User: How can a nanobody grip a site where small alanines and larger nonpolar side chains lie beside charged groups, which must give up water to be buried? The site is a mostly helical patch on the bacterial nitrogen regulatory protein P-II, from Pseudomonadota.

Target sequence: MKEIKAFIHRNRVADVVHALRAAGFNNISVVDVKGMLKALDSREEQYSIEIGEKVIAEAKLELVCAADQVDLAVEVIRKNARTGRRHAGSIYVTGIDAAFPIDG

Starting nanobody: EVQLVESGGRLVRTGGSLRLSCAASGFTDSIPLFGWFRQAPGKEREVVAAIAWKVGVKWHADSVKGRFTISRDNAKNTVYLQMNSLKPEDTAVYYCAASTNPSLSESSFDYWGQGTQVTVSS

A model of the two together, with the target as the first chain:
């Protein structure tokens, strides 16, 4: 199994999630984050009182899938997360060593 | 029942172009992925391109990237493979396939056409 983490602009979240679900990916989690990563266009930076630094409003999208699903998932995210700017986000793929269901 | 019918395979010269068609019938909007596979003589079947039908997102294998393009026509329920700059190593039987799982693995594709022969002469 693989985990896909995508850091994308917050205003792209709905389109990316809808596209992933329409492509058959349903194991999706989304977290709002205040980003200091170079992956997004700095012209949209806003001051964050919580952090005391300039940040960009972004979302972290997490998806767990089989290894043979990764390439398609990445393409769906890439095509739908575009902002028209030089930097629209980053996608990271990691292996999952173990997974345990929480039954109950 | 879901059925896939390929057409357009023929003999072409190296450097030539060819477009394959895959007419789909019996499908619902629940089919997320269509793909083109090929099997050369003595080789295992390999995926060359795929399209996530509902969203139009395309994937191409590195061996064909820049030369082959998958596309769709929603009105005709048809998937295409445009093949340009053909090489003798592209000689194969080409299969259209469909999957309810967004996986590029051959074993995840549940529906297959009969195949169409493409032969690229030197």
């Amino acid at each position: 199994m693989k985990e896909i983490k995508a850091f994308i602009h917050r205003n792209r979240v709905a389109d990316v999630v809808h596209a992933l679900r329409a492509a058959g990916f349903n194991n999706i989690s989304v977290v709002d984050v205040k980003g200091m990563l170079k992956a997004l266009d700095s012209r949209e930076e806003q001051y964050s009182i919580e952090i005391g630094e300039k940040v960009i409003a972004e979302a972290k999208l997490e998806l767990v899938c089989a290894a043979d699903q990764v390439d398609l998932a990445v393409e769906v995210i890439r095509k739908n997360a575009r902002t028209g700017r030089r930097h629209a986000g980053s996608i990271y793929v990691t292996g999952i060593d173990a997974a345990f269901p929480i039954d109950g | 029942e879901v059925q896939l019918v390929e057409s357009g395979g023929r003999l072409v010269r190296t450097g030539g172009s060819l477009r394959l068609s895959c007419a789909a019938s019996g499908f619902t909007d629940s089919i997320p992925l269509f793909g083109w596979f090929r099997q050369a003589p003595g080789k295992e079947r390999e995926v060359v391109a795929a399209i996530a039908w509902k969203v139009g997102v395309k994937w191409h294998a590195d061996s064909v990237k820049g030369r082959f393009t998958i596309s769709r026509d929603n009105a005709k329920n048809t998937v295409y493979l445009q093949m340009n700059s053909l090489k003798p190593e592209d000689t194969a039987v080409y299969y259209c396939a469909a999957s309810t799982n967004p996986s590029l693995s051959e074993s995840s594709f549940d529906y297959w056409g009969q195949g169409t022969q493409v032969t690229v002469s030197s």

Model: It has to cover the nonpolar surface while offering partners to the polar groups. The structures and effects described here are computed, not measured, and real binding may differ.

In the starting binder, P32 and L33 of CDR1 rest on target A23 and L72. From CDR2, K54 meets target A22, V55 meets A19, V57 lies against E75, V76 and K79, and W59 touches D71. From CDR3, P102 covers target G24 and F25, N101 hydrogen-bonds to Q69, and S103, L104 and S105 gather around D68.

User: What does K58→T in CDR2 do?

Model: It is predicted to boost binding, and this variant becomes the running best. Lysine and threonine both only graze target E75, so the contacts do not explain the gain. A β-branched residue may suit the local backbone better.

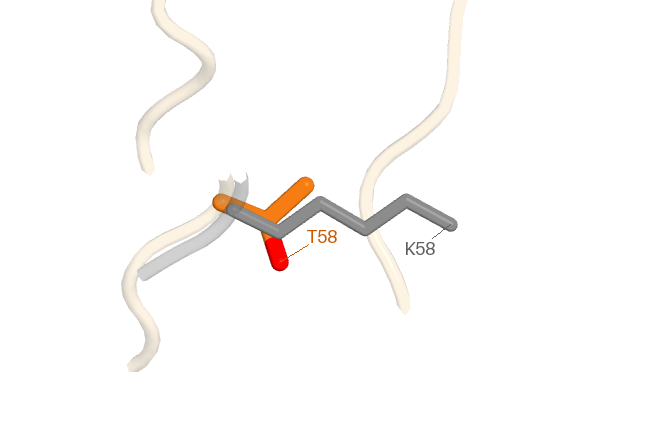
K58→T is shown with the old side chain gray and the new one orange; target residues, blue in close-ups, are too distant to appear here. Throughout, dashed lines are the polar contacts of just the one model drawn; the description keeps to bonds found in a majority of the models.

User: And S103→Y in CDR3?

Model: It ranks far worse than the running best. Serine hydrogen-bonds to target D68, whereas the tyrosine variant has no reliable placement on the target. Tyrosine keeps a hydroxyl, but its ring probably holds that group too far out to make the same bond.

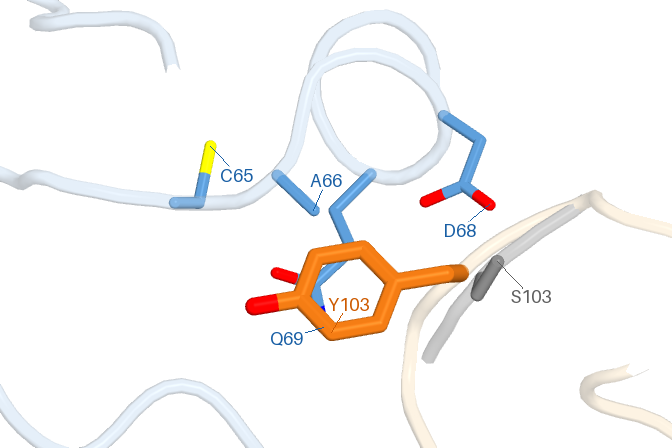
S103→Y is overlaid on the earlier design's pose, beside target C65, A66, D68 and Q69.

User: What about P102→S, next door?

Model: The predicted effect is strongly negative, so proline stays. Its ring sits against the target loop at G24 and F25, and with serine the binding geometry becomes uncertain. In this version of the binder, proline's packing or stiffness may be hard to spare.

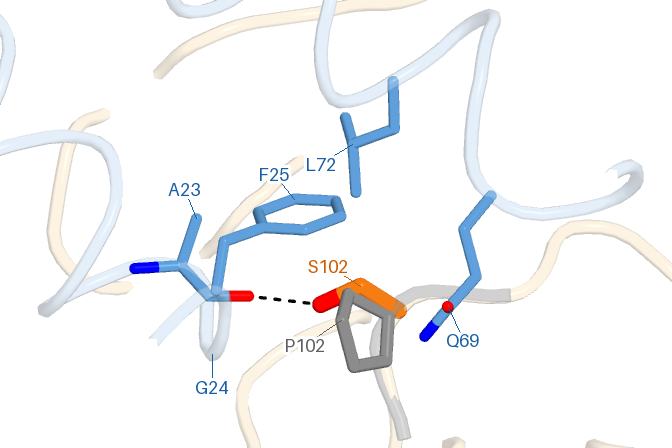
P102→S appears with target A23, G24, F25, Q69 and L72.

User: How does S103→F fare?

Model: It is predicted to bind far worse, and no convincing complex emerges. Phenylalanine cannot replace serine's hydrogen bond to target D68. Since tyrosine also fares badly, a bulky ring seems unsuitable here with or without a hydroxyl.

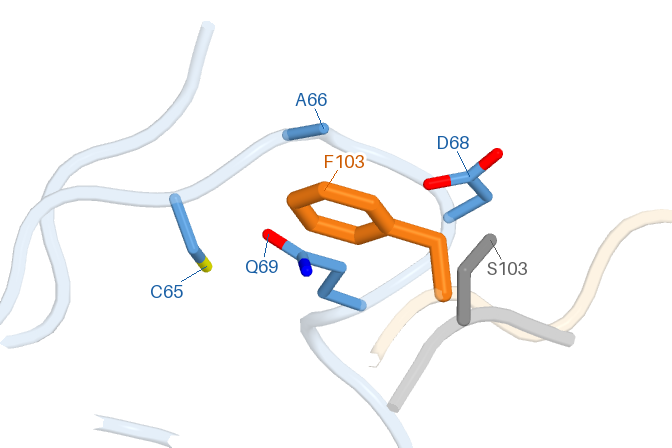
S103→F is superimposed on the earlier pose, near target C65, A66, D68 and Q69.

User: What happens with V55→I in CDR2?

Model: It ranks about the same, and valine is kept. Valine touches target A19, and isoleucine's extra carbon extends the contact to target V76. Reaching another residue does not necessarily improve a design.

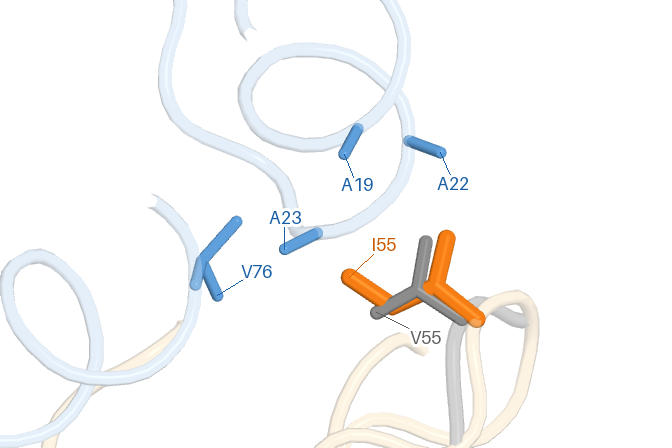
V55→I is drawn with target A19, A22, A23 and V76.

User: And L33→V + P102→M + S103→M together?

Model: The combination is predicted to diminish binding sharply. The original residues supply packing against target L72, G24 and F25 and a hydrogen bond to D68, while the variant cannot be placed with confidence. Shortening the leucine and putting two long, flexible side chains into CDR3 could each hurt, but their effects cannot be separated.

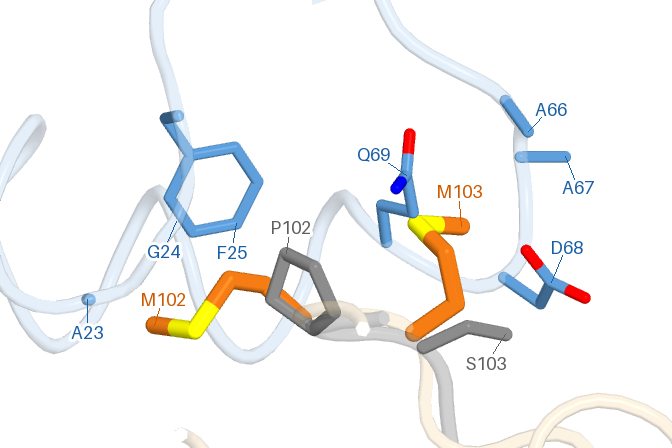
P102→M + S103→M are laid onto the earlier pose, near target G24, F25, D68 and Q69.

User: What does L33→Y do in CDR1?

Model: It ranks far worse. Leucine makes a nonpolar contact with target L72, and the tyrosine variant finds no dependable fit. A broad, rigid ring with a polar tip may be a poor match for that spot.

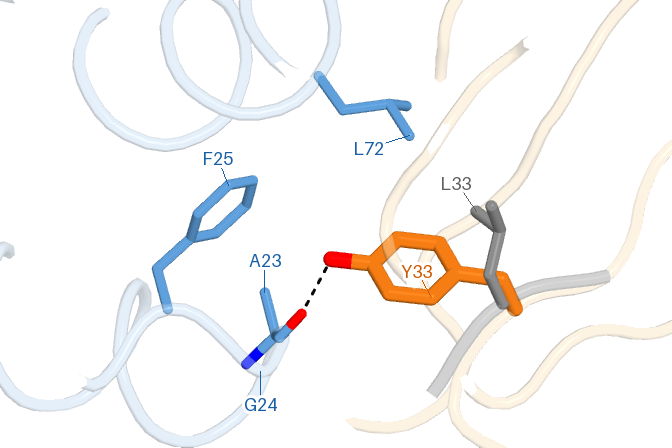
L33→Y is shown beside target A23, G24, F25 and L72.

User: How about P102→L + S103→L + S108→G, all in CDR3?

Model: The predicted effect is strongly negative. The mutations remove the proline that covers target G24 and F25 and the hydroxyl that bonds to target D68; binder S108 has no consistent contact to lose. The new arrangement is too uncertain to read. The leucines may crowd the site and glycine may loosen the loop, but none can be singled out.

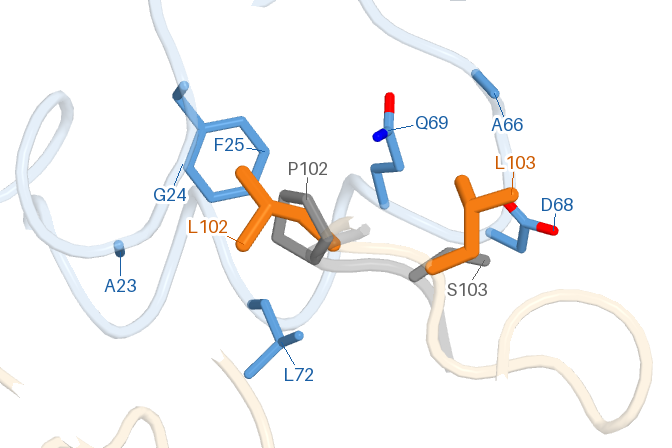
P102→L + S103→L are overlaid on the earlier pose, with target G24, F25, D68, Q69 and L72.

User: And L33→I?

Model: Predicted binding is essentially unchanged, so leucine stays. Isoleucine also rests on target L72, and binder W59 picks up a contact with target E75. Set beside the tyrosine result, this suggests that position 33 suits an aliphatic side chain of about leucine's size.

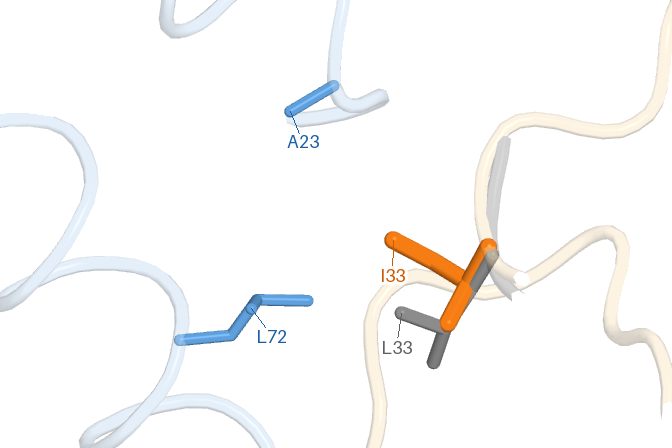
L33→I appears with target A23 and L72.

User: What comes of V55→F?

Model: This variant is predicted to bind far worse. Valine sits against target A19, but phenylalanine leaves the binder without a trustworthy position. Since isoleucine is tolerated, the space by this helix probably accepts an extra carbon but not an aromatic ring.

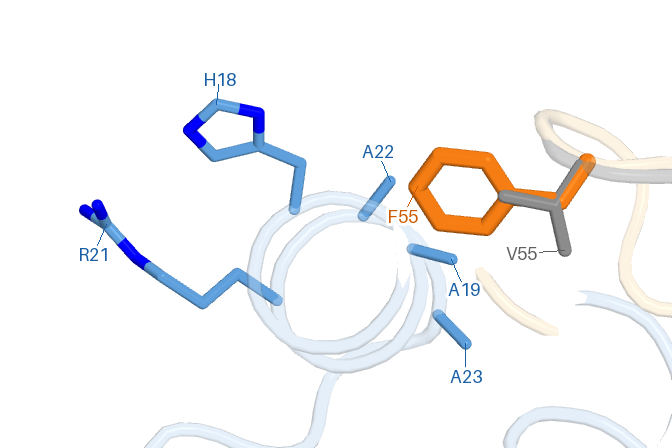
V55→F is superimposed on the earlier pose, beside target H18, A19, R21, A22 and A23.

User: What about T58→H?

Model: It ranks worse, and threonine remains. Both residues merely brush target E75, so the contacts again offer no explanation. Threonine's advantage over histidine and lysine may lie within the binder itself.

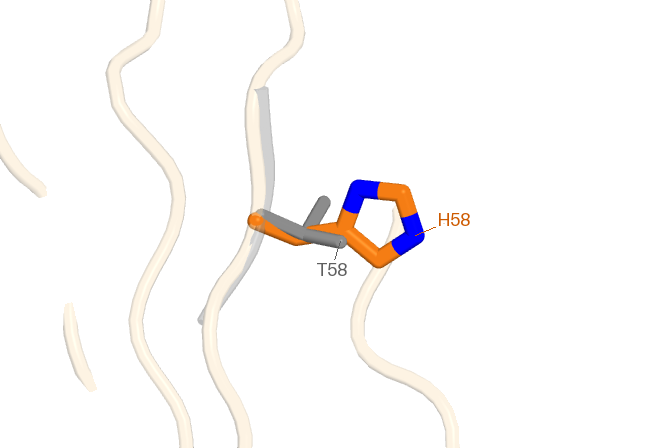
T58→H is shown with no target residue near enough to draw.

User: How does A52→L in CDR2 fare?

Model: It is predicted to bind better and joins K58→T in the running best. Alanine hardly reaches target A23, whereas leucine settles against both A23 and L72. The longer nonpolar side chain probably fills a gap between the binder and these two target helices.

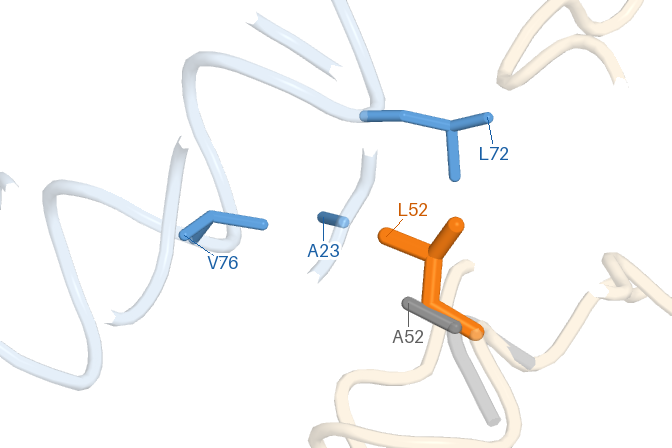
A52→L is drawn with target A23, L72 and V76.

User: And G56→D + P102→S + L104→Y, spanning CDR2 and CDR3?

Model: Together they are predicted to diminish binding, so the set is not kept. Binder G56 has no stable contact, while D56 makes a backbone hydrogen bond with target K79, as V55 now does too. S102 keeps proline's contact with target F25, gives up G24 and hydrogen-bonds to the backbone of A23. Y104 still touches target L72, lies against D68 and hydrogen-bonds to D71, but lacks leucine's backbone-to-backbone bond with D68.

Elsewhere, binder V57 loses its contact with target K79, and binder N101 its bond to target Q69. The losses may outweigh the new bonds, though no single mutation can be blamed.

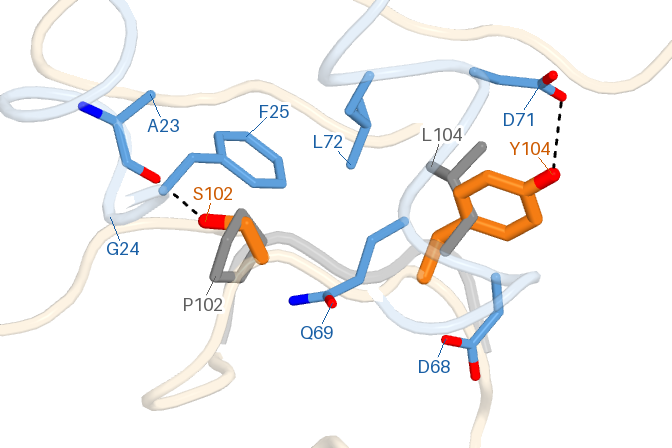
P102→S + L104→Y appear with target A23, F25, D68, D71 and L72.

User: What happens with P102→S + S103→F + L104→R?

Model: It ranks far worse. In the running best, this stretch covers target G24, F25 and L72 and hydrogen-bonds to D68 through both side chain and backbone. The variant yields no credible bound structure. S103→F is a plausible cause, given its effect alone, but the other mutations may contribute.

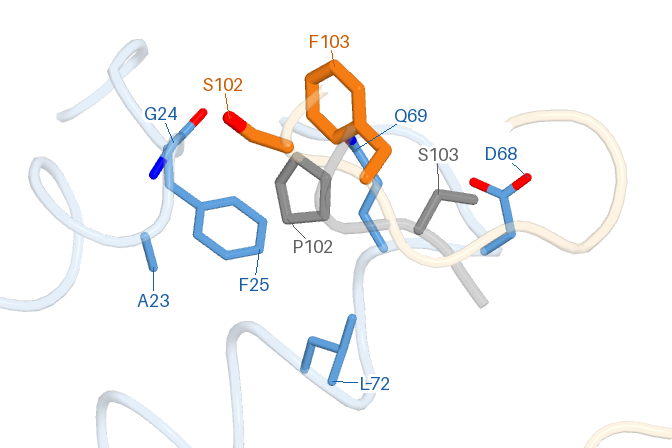
P102→S + S103→F are laid onto the earlier pose, near target G24, F25, D68 and Q69.

User: What does I31→V do in CDR1?

Model: The predicted effect is neutral, and isoleucine is retained. Neither residue stays in contact with the target, which may be why removing a carbon matters little.

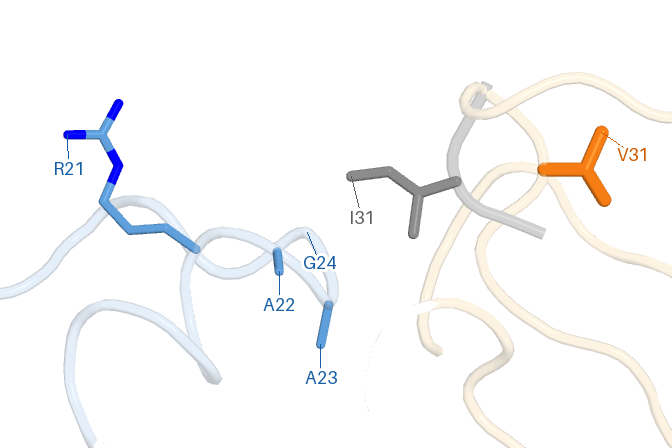
I31→V is shown with target R21, A22, A23 and G24.

User: And D29→S + P32→L + P102→S, across CDR1 and CDR3?

Model: This variant ranks better and becomes the running best. Binder position 29 loses a negative charge but has no lasting target contact either way. P32 no longer holds a steady contact in the design being mutated, and L32 only skims target A22, A23 and G24. S102 exchanges proline's contact with target G24 for a hydrogen bond to the backbone of A23, while still touching F25.

That bond may help, but P102→S ranks far worse alone in an earlier background and also appears in losing combinations. Its value may depend on L52 or the CDR1 mutations, so the gain belongs to the set.

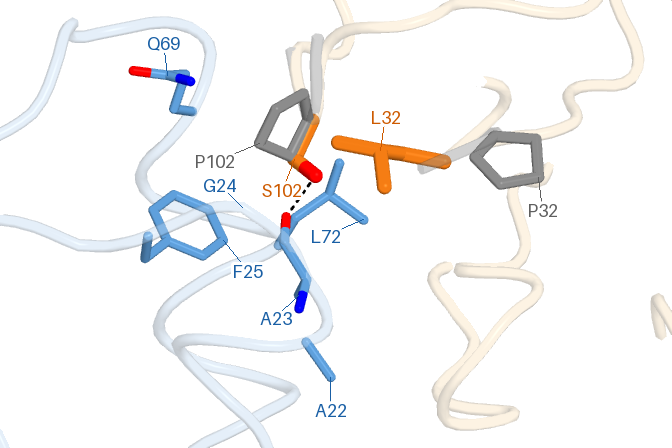
P32→L + P102→S are drawn with target A22, A23, G24, F25, Q69 and L72.

User: Which design is best overall?

Model: The one carrying D29→S + P32→L + A52→L + K58→T + P102→S. It ranks far better than the start, and its interface is predicted with moderate confidence.

Its sequence: EVQLVESGGRLVRTGGSLRLSCAASGFTSSILLFGWFRQAPGKEREVVAAILWKVGVTWHADSVKGRFTISRDNAKNTVYLQMNSLKPEDTAVYYCAASTNSSLSESSFDYWGQGTQVTVSS

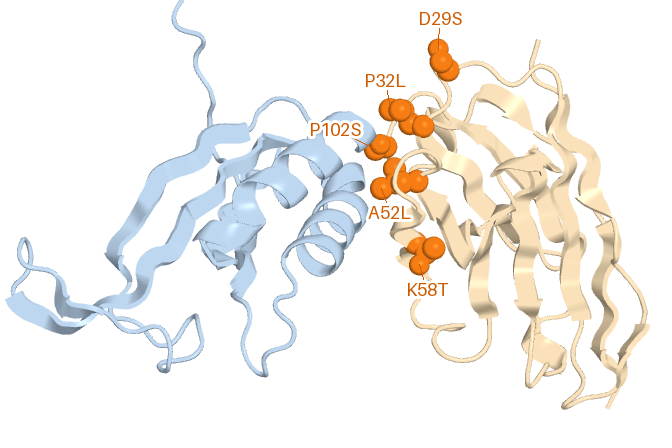
The whole final complex shows the target in pale blue and the binder in pale orange, with side chains that differ from the start as orange spheres.

User: What does this target want from a binder?

Model: The predictions favor medium-sized aliphatic side chains over the target's nonpolar patch. That means leucine at binder position 52 against A23 and L72, leucine or isoleucine at 33 against L72, and valine or isoleucine at 55 against A19. Binder V57 adds packing along target E75, V76 and K79, though no variant tests it.

At the polar edge, they favor a small hydrogen-bonding residue at binder position 103. Serine there bonds to target D68, supported by the binder's L104 backbone and S105. Binder N101 and W59, both unvaried, hydrogen-bond to target Q69 and D71 respectively. Position 102 covers target F25 with proline or, in suitable company, serine. Threonine is preferred at 58 despite scarcely touching the target.

The predictions argue against aromatic rings at binder positions 33, 55 and 103. They also suggest avoiding combinations that load 102 and 103 with larger nonpolar side chains, or that gain new contacts at the cost of the hydrogen bonds to target D68 and Q69.